The binder covered a largely helical face of its target, a tail assembly chaperone from Actinomadura. On this face, leucines, methionines and other nonpolar side chains lay among charged and polar neighbors. The binder itself was a 64-residue minibinder with three helices.

Target sequence: MATLSFADLKAKAEQAEKEMGLSFIAKDGKELLLRPLLHLSKTELKNALAHVSVIENDDNDFETRLEAVDQMLVVAADRKDAMRKSLADLPTDARMEIFKAWMEAAQGPEASDSTS

Starting binder sequence: FDRLFRLRVRFLKLTLIFLEYVKDEEAERIINKISEAFKNGDSEEEIEKLGDKLEKRIERVMSQ

Co-folded model of the target and the binder:
């Protein structure tokens, strides 16, 4: 017998969001979520596309492209100020590592929905 | 910014275009194949070919 509750469905949705995104322990010692692409608002998707275009463009210098990386992470974060403060204190290789991990976690539509 | 990084950024860009502008099941299938190719460590050439296919499909759908 299956029983559905609001609290259970909400907890399942929140857990699924965490499994599709990247959990990050911010500078303040608290967790934030770098959300998957499907959970971004329309405005956030437009901003993300603009930032990724800057990152991809070899005509932009390294610092400009790295700033766009930071902006992508802030767009994805559910706690944006916490993300900004963490990135400000991290060296280049750490910021790039977070971005690479987030891209790997966040790319693609709902993988759990791919029934053949 | 090595070749693998560039391929991931390209794929991110194409996925964002798909999510914002494109409703197409074939493009979605290609996106899933690319995601699996990265996960499985497939060759950069195979990933690039899938990316070309995705880009072509998106362009075709957006021109309709």
């Amino acid at each position: 017998m299956a029983t559905l509750s609001f609290a259970d469905l909400k907890a399942k949705a929140e857990q699924a969001e965490k499994e599709m995104g990247l959990s990050f322990i911010a500078k303040d010692g608290k967790e934030l979520l770098l959300r998957p692409l499907l959970h971004l608002s329309k405005t956030e998707l437009k901003n993300a596309l603009a930032h990724v275009s800057v990152i991809e463009n070899d005509d932009n210098d390294f610092e400009t492209r790295l700033e766009a990386v930071d902006q992508m992470l802030v767009v994805a974060a559910d706690r944006k100020d916490a993300m900004r403060k963490s990135l400000a204190d991290l060296p280049t290789d750490a910021r790039m590592e977070i971005f690479k991990a987030w891209m790997e976690a966040a790319q693609g539509p709902e993988a759990s929905d791919s029934t053949s | 910014f090595d070749r693998l990084f560039r391929l991931r950024v390209r794929f991110l860009k194409l996925t964002l275009i798909f999510l914002e502008y494109v409703k197409d099941e074939e493009a979605e299938r290609i996106i899933n194949k690319i995601s699996e190719a990265f996960k499985n460590g497939d060759s950069e050439e195979e990933i690039e070919k899938l990316g070309d296919k995705l880009e072509k499909r998106i362009e075709r759908v957006m021109s309709q």

At the start, the binder met the target mainly through its first helix, which ran from the region of target M96 and F99, past V52, toward L37 and K46. All structures and effects on binding described here were computed, and none was measured. Each variant was made from the parent, meaning the best design up to that point, and was compared with it.

## Variant 1: F11R/Y21H

Both mutations fell in the binder's first helix, where F11 rested against target Q107 and Y21 only grazed target L49. Predicted affinity was much lower, and the parent was kept. The variant could not be placed reliably on the target, so it had no new contacts to interpret. Losing the flat ring against the glutamine may have mattered, but Y21H could also have contributed.

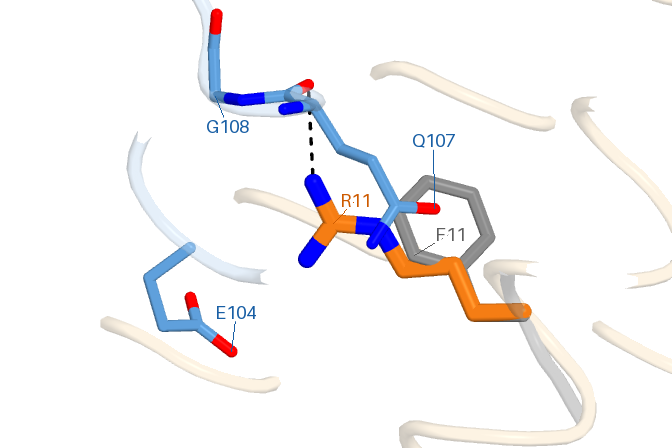
F11R near target E104, Q107 and G108, with the old side chain in gray, the new one in orange and target residues in blue. Throughout, dashed lines are the polar contacts of just the one model drawn; the text goes by what most predictions agree on, which may be fewer bonds.

## Variant 2: R10Q/L12H

Binder R10 just brushed target E56, while L12, midway along the first helix, sat among target L37, V52, M72, F99, W102, M103 and Q107. The pair was predicted to be very harmful and was discarded. No dependable binding geometry emerged. L12H was the likelier cause, since burying a polar ring among mostly nonpolar groups strips it of water and offers little in return.

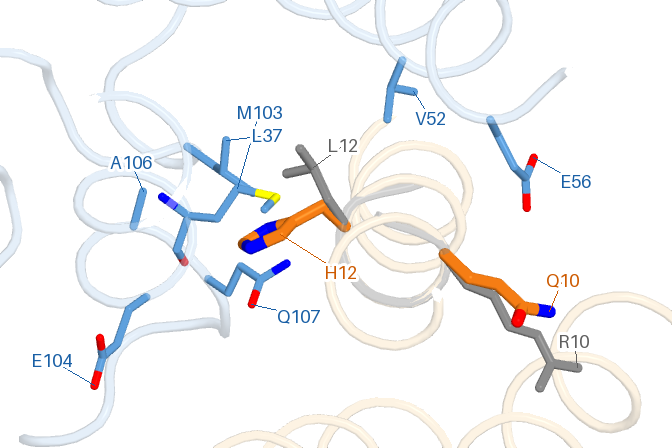
L12H and R10Q overlaid on the parent's pose, with target L37, V52, E56, M103 and Q107.

## Variant 3: F5L/R8E

Early in the first helix, F5 touched target I55, M96, F99, K100 and M103. Binder R8 lay against target M103 and made a backbone hydrogen bond with Q107. This variant came out far behind in the prediction and was dropped, its position on the target left uncertain. Leucine may have underfilled the space of the ring, and glutamate may have been repelled by nearby target E104.

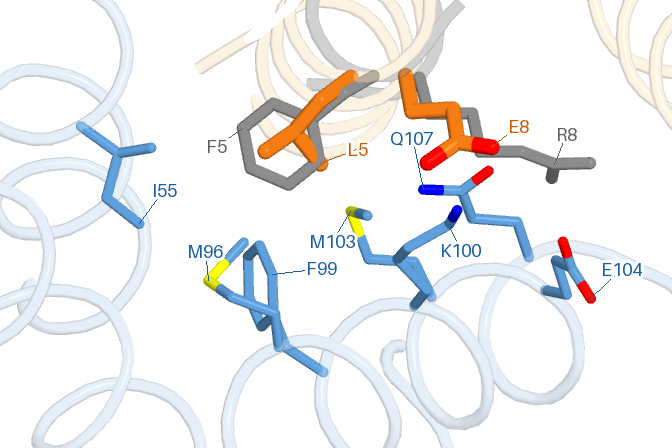
F5L and R8E beside target I55, M96, F99, M103, E104 and Q107.

## Variant 4: F1M/S35E

F1, at the binder's N-terminus, contacted target F62, R65 and M96, and S35 in the second helix scarcely reached target Q107. The result was a better predicted binder and became the parent. M1 touched only target R65, E35 settled against Q107, and binder F5 lost contact with target I55. The longer reach of glutamate may have helped, as may the flexibility of methionine at a chain end, but neither mutation was tested alone.

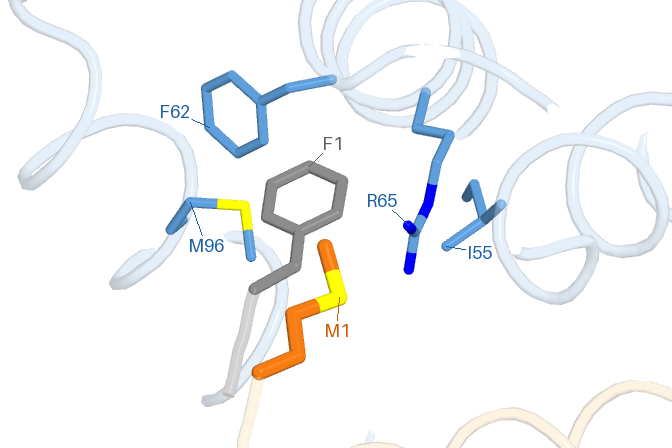
F1M with target I55, F62, R65 and M96.

## Variant 5: L16F/E35F

L16 in the first helix fitted among target L37, A48, L49 and V52, and the recently acquired E35 leaned on target Q107. Placing phenylalanine at both was computed to be strongly unfavorable, so the parent stood. F16 kept the leucine's partners and added target L45 and M72, while F35 still met Q107. Elsewhere, binder L12 lost target F99, binder R8 lost target E104, and binder R6 came close to the like charge of target R65. A bulkier side chain may have shifted the helix, gaining local contacts at the expense of the overall fit.

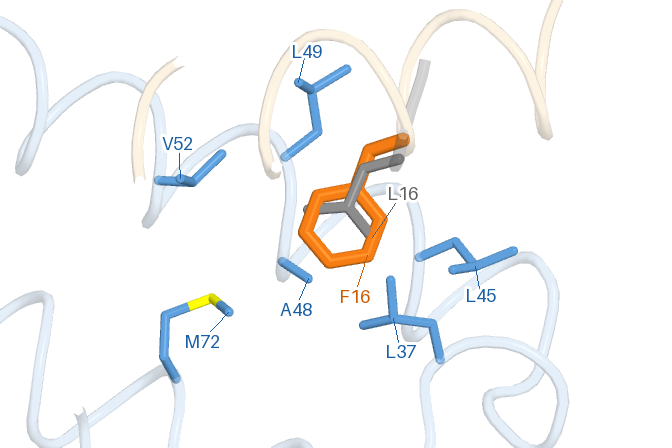
L16F among target L37, L45, A48, L49, V52 and M72.

## Variant 6: K13I/K39G

K13 in the first helix lay across target V52 and formed a salt bridge with E56, whereas K39 in the second had no lasting contact with the target. Predicted affinity was far lower, and neither mutation was kept. The model gave no trustworthy complex. Isoleucine cannot form a salt bridge and glycine tends to destabilize helices, so either could have been responsible.

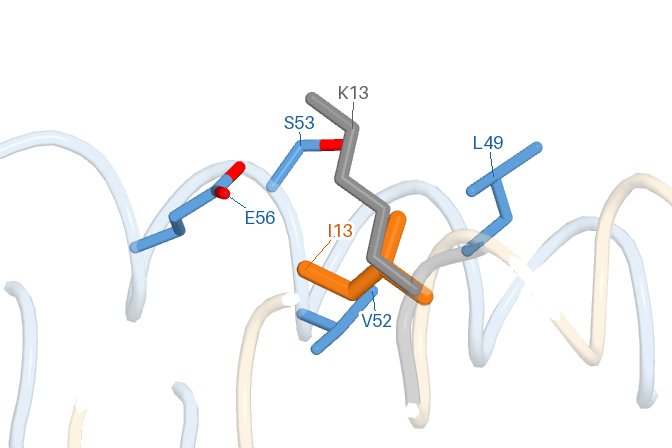
K13I superimposed on the parent's pose, near target L49, V52, S53 and E56.

## Variant 7: I17F/K39Y

Aromatic rings replaced I17, a first-helix residue touching target L49, and K39, which had no steady partner. This was a poorer predicted binder and was set aside. F17 still met target L49, Y39 reached target P109, and binder K13 added packing against target E56. These contacts did not explain the loss.

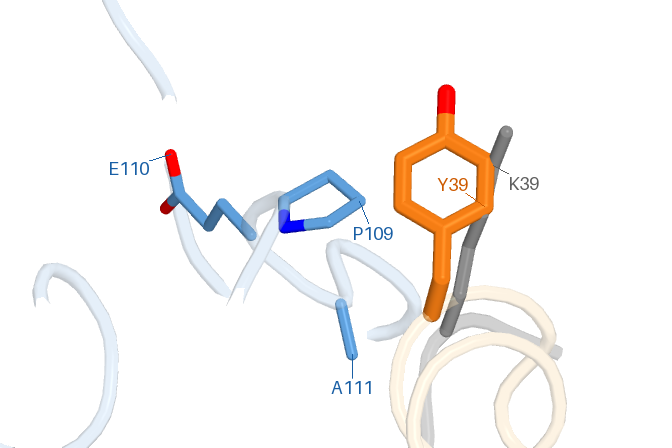
K39Y beside target P109, E110 and A111.

## Variant 8: F5K/K39R

The parent's F5 nestled against target M96, F99, K100 and M103, while its K39 remained unengaged. The mutations were predicted to be severely harmful and were not adopted. No reliable arrangement of the two chains was found. Because K39R was conservative, suspicion fell on F5K, which would put a positive charge into a nonpolar patch next to target K100.

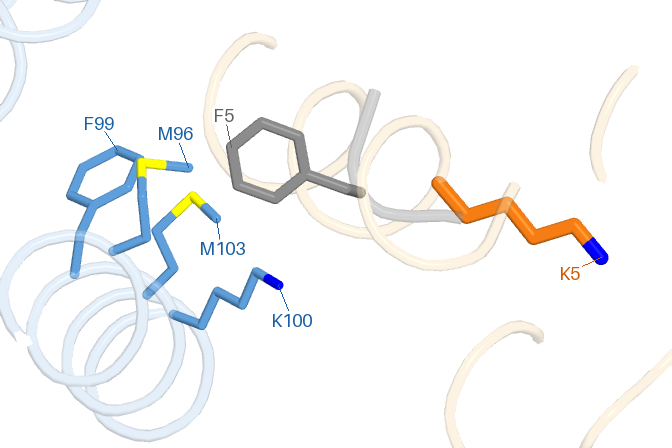
F5K placed on the parent's pose, with target M96, F99, K100 and M103.

## Variant 9: L12A/L16M

These binder leucines, a helical turn apart, shared target L37 and V52. L12 also touched target F99 and M103, and L16 touched A48 and L49. The variant fell well behind in the prediction, with no credible bound position, and the parent stayed. Alanine probably left a hollow at the center of the interface, although the methionine's share of the effect was unknown.

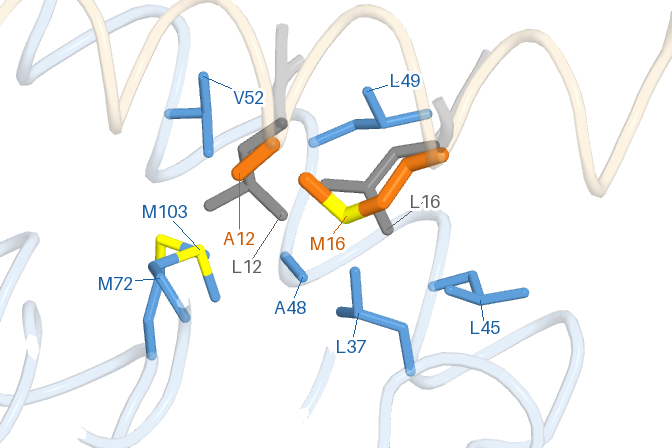
L12A and L16M facing target L37, A48, L49, V52 and M103.

## Variant 10: E20H/K39L

Late in the first helix, E20 made only glancing contact with target K42, L45 and K46, and binder K39 held nothing steadily. The exchange was predicted to be harmless but brought no clear gain, so the parent was retained. H20 stayed as loosely engaged as the glutamate. L39 touched target A111 and formed a hydrogen bond with it, backbone to backbone, while binder R8 gained packing and a hydrogen bond with target Q107. Contacts near the target's C-terminal loop may have been worth little, or the two mutations may have offset each other.

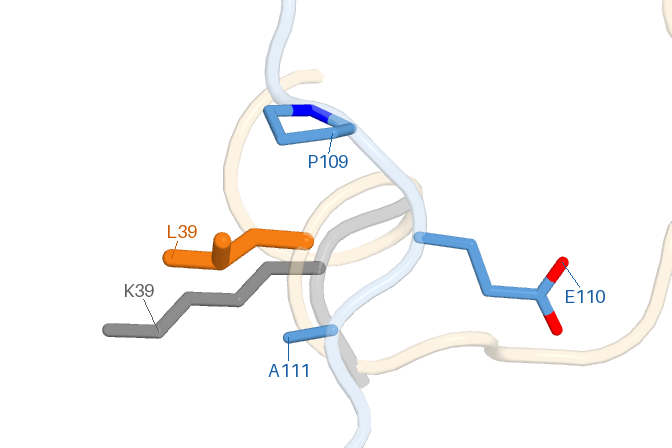
K39L next to target P109, E110 and A111.

## Variant 11: R10E/K13E

This pair reversed two charges on the first helix, at R10, which skimmed target E56, and at K13, which paired with E56 and touched V52. It was computed to be highly unfavorable and was abandoned. Although the binder's placement was too uncertain to read, a likely explanation was that repulsion from target E56 had replaced the salt bridge.

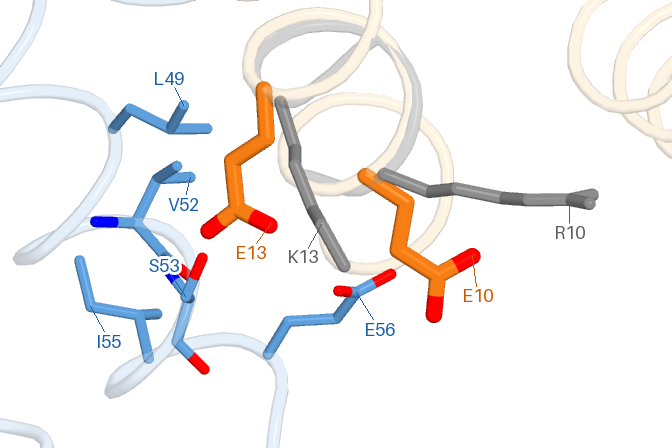
R10E and K13E overlaid on the parent's pose, near target V52, S53, I55 and E56.

## Variant 12: L12R/L19E

Binder L12 was surrounded by target L37, V52, F99 and M103, and L19, two turns along, also rested on target L37. The variant was a much poorer predicted binder and went no further. It had no convincing docked structure. Both mutations brought charge to nonpolar surface, which was presumably most costly at the more enclosed position 12.

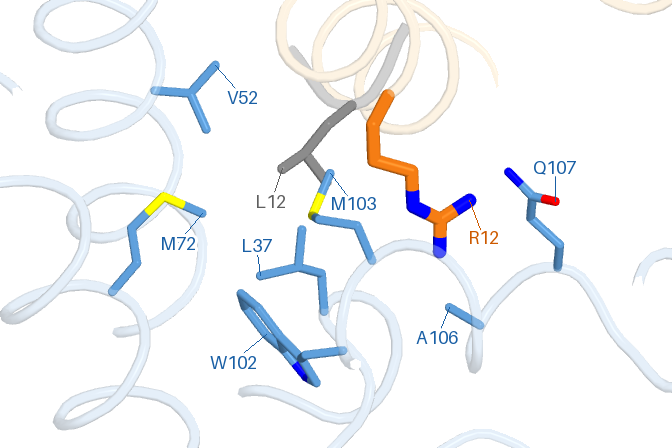
L12R among target L37, V52, M72, W102 and M103.

## Variant 13: F5Y/L16K

F5 covered target M96, F99, K100 and M103, while binder L16 covered target L37, A48, L49 and V52. Predicted affinity was sharply lower, leaving the parent in place. With no well-defined complex, the cause could only be inferred. Lysine seemed ill suited to the nonpolar surroundings of position 16, and tyrosine's added hydroxyl may also have been hard to accommodate.

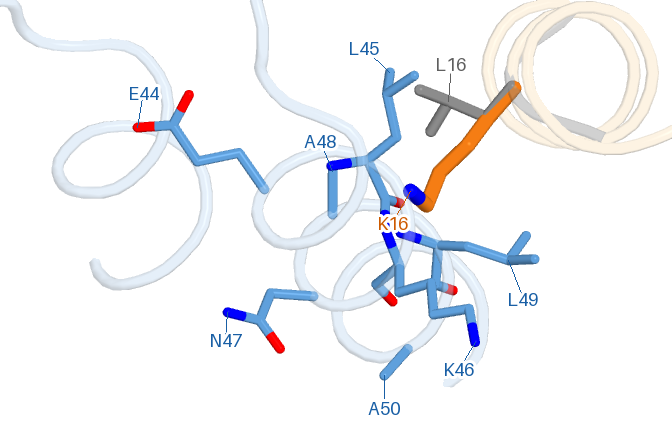
L16K superimposed on the parent's pose, alongside target L45, K46, A48 and L49.

## Variant 14: R10Y/F11L

Of these first-helix neighbors, R10 lightly touched target E56 and F11 lay on target Q107. Changing both was predicted to be very harmful, and the parent was unchanged. The binding geometry was unresolved. As in variant 1, a large loss accompanied removal of the F11 ring, which suggested a role for it, though each time a second mutation was present.

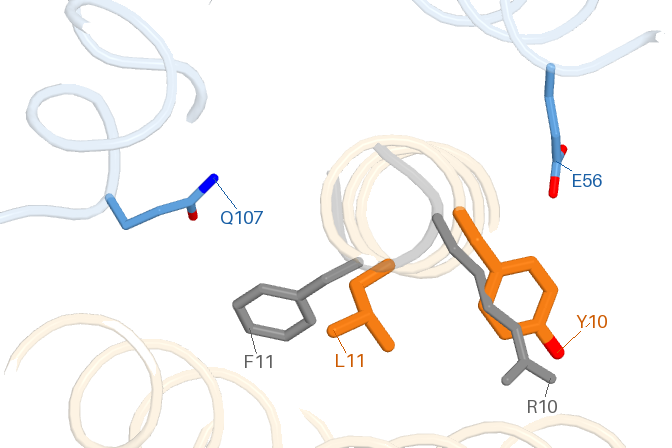
R10Y and F11L with target E56 and Q107.

## Variant 15: R8M/D42K

In the parent, R8 ran along target M103 and E104, and D42 sat in a binder loop without a regular target partner. The prediction put this variant far behind, and it was rejected. No bound arrangement could be trusted. Methionine would give up arginine's attraction to target E104, while D42K might have disturbed the binder's own turn between helices.

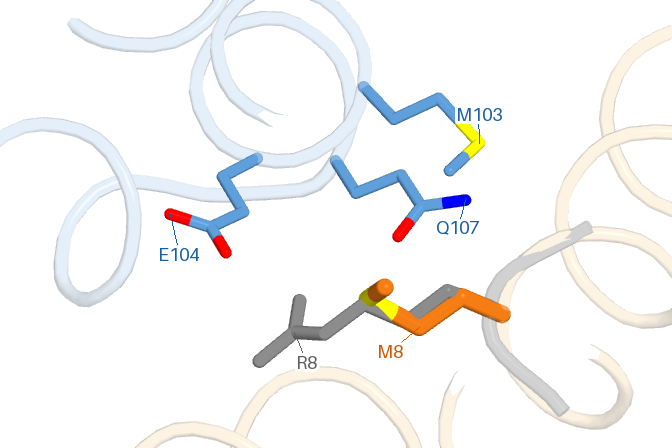
R8M placed on the parent's pose, beside target M103, E104 and Q107.

## Variant 16: L12I/E20L

Binder L12 contacted target L37, V52, F99 and M103, while E20 hovered at the edge of target K42, L45 and K46. Together the mutations were predicted to be helpful, and both passed into the new parent. I12 kept target L37, V52 and M103 but lost F99. L20 settled onto target L45, K46 and L49, binder L16 gained target L45, and binder K13 added packing on target E56. Extending the nonpolar face of the helix to position 20 was a plausible source of the gain, though it was not isolated.

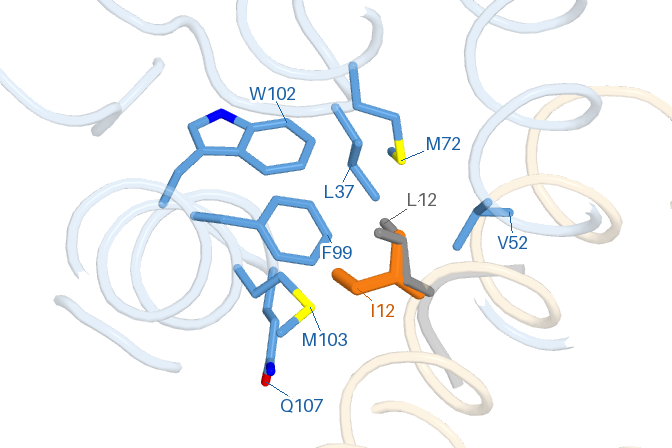
L12I surrounded by target L37, V52, F99, W102 and M103.

## Variant 17: I12L/D24E

I12, touching target L37, V52 and M103, was returned to leucine. D24, in the loop after the first helix and without stable target contact, was lengthened to glutamate. The combination was computed to be strongly unfavorable, so the parent kept I12 and D24. L12 added target F99 and W102, E24 reached target L38, and binder R8 engaged target Q107 and the backbone of G108. Meanwhile, binder F11 lost target Q107, and K13 lost its packing on target E56. The altered loop may have nudged the helix, but the contacts did not clearly account for so large a drop.

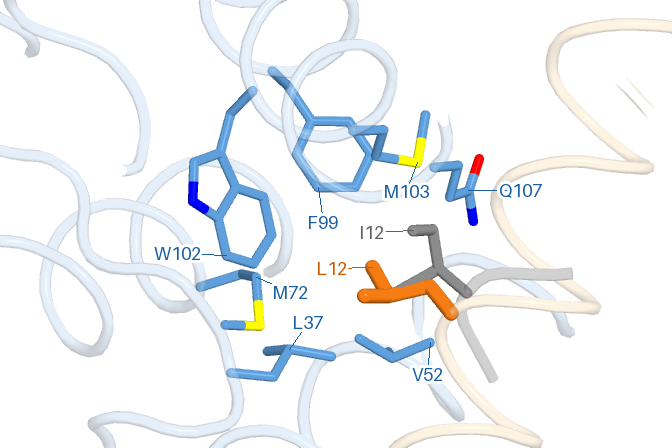
I12L with target L37, V52, F99, W102, M103 and Q107.

## Variant 18: I12L/G51I

I12, still against target L37, V52 and M103, again became leucine, this time alongside a mutation of G51, a third-helix residue with no persistent target contact. Predicted affinity was higher, and the variant became the parent. L12 again added target F99 and W102, binder R8 engaged target Q107, and binder V9 reached target F99. The packing of binder K13 on target E56 and of binder L16 on target L45 was lost.

I51 stayed off the target, so any benefit may have come from steadying the binder's fold by replacing a glycine within a helix. Since variants 17 and 18 shared I12L, their opposite outcomes pointed to the accompanying mutations.

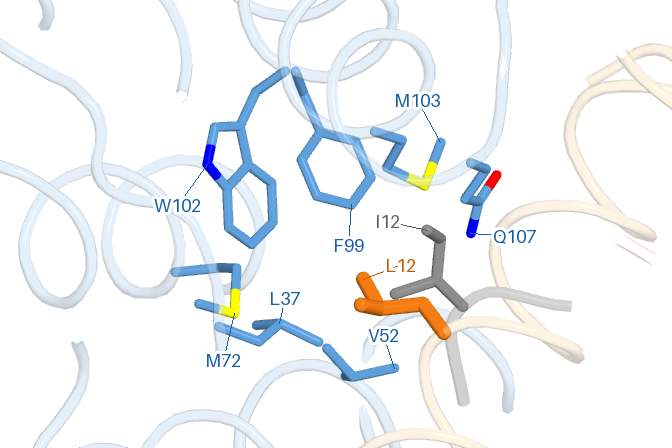
I12L amid target L37, V52, M72, F99, W102 and M103.

## The resulting design

Variant 18 was the best design overall. It differed from the start by F1M/E20L/S35E/G51I, was a far better predicted binder, and had a confidently modelled interface.

Final binder sequence: MDRLFRLRVRFLKLTLIFLLYVKDEEAERIINKIEEAFKNGDSEEEIEKLIDKLEKRIERVMSQ

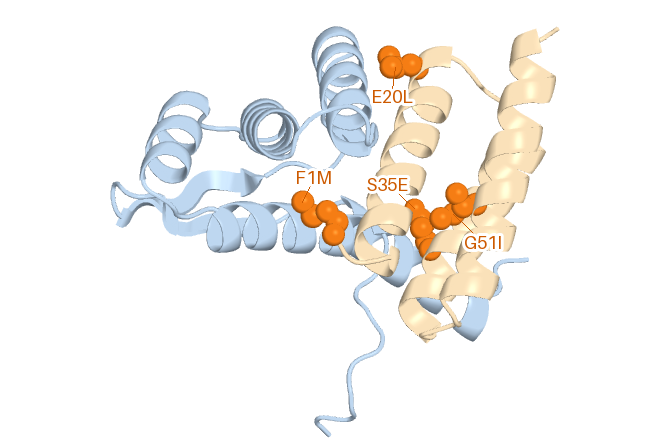
The whole final complex, with the target in pale blue, the binder in pale orange and the side chains that differ from the start as orange spheres.

Against this target, the predictions favored a helix with a continuous nonpolar face. That meant phenylalanine at binder position 5 against target M96, F99 and M103, leucine at 12 among target L37, V52, F99, W102 and M103, and leucine at 16 over target A48 and L49. Isoleucine was also accommodated at 12, and leucine at 20 extended the face to target L45 and K46. Binder V9, T15, I17 and L19 completed it, although V9 and T15 were never varied.

Along the edges, the favored designs kept positive side chains at binder positions 8 and 13, near target E104 and E56 respectively. In the final model, binder R8, F11, E35 and F38 gathered around target Q107. Away from the interface, isoleucine in place of the helical glycine at 51 was part of a favored pair.

Because mutations always came in pairs, the cautions about single positions were inferences. The predictions disfavored variants with charge at binder positions 5, 12, 16 or 19, a small or polar residue at 12, an aromatic ring at 16 or 17, glutamate at 24, or a replacement for F5, R8, F11 or K13. Extra contacts alone were a poor guide, and the predictions instead favored nonpolar side chains sized to the surface, flanked by charges complementary to the target's.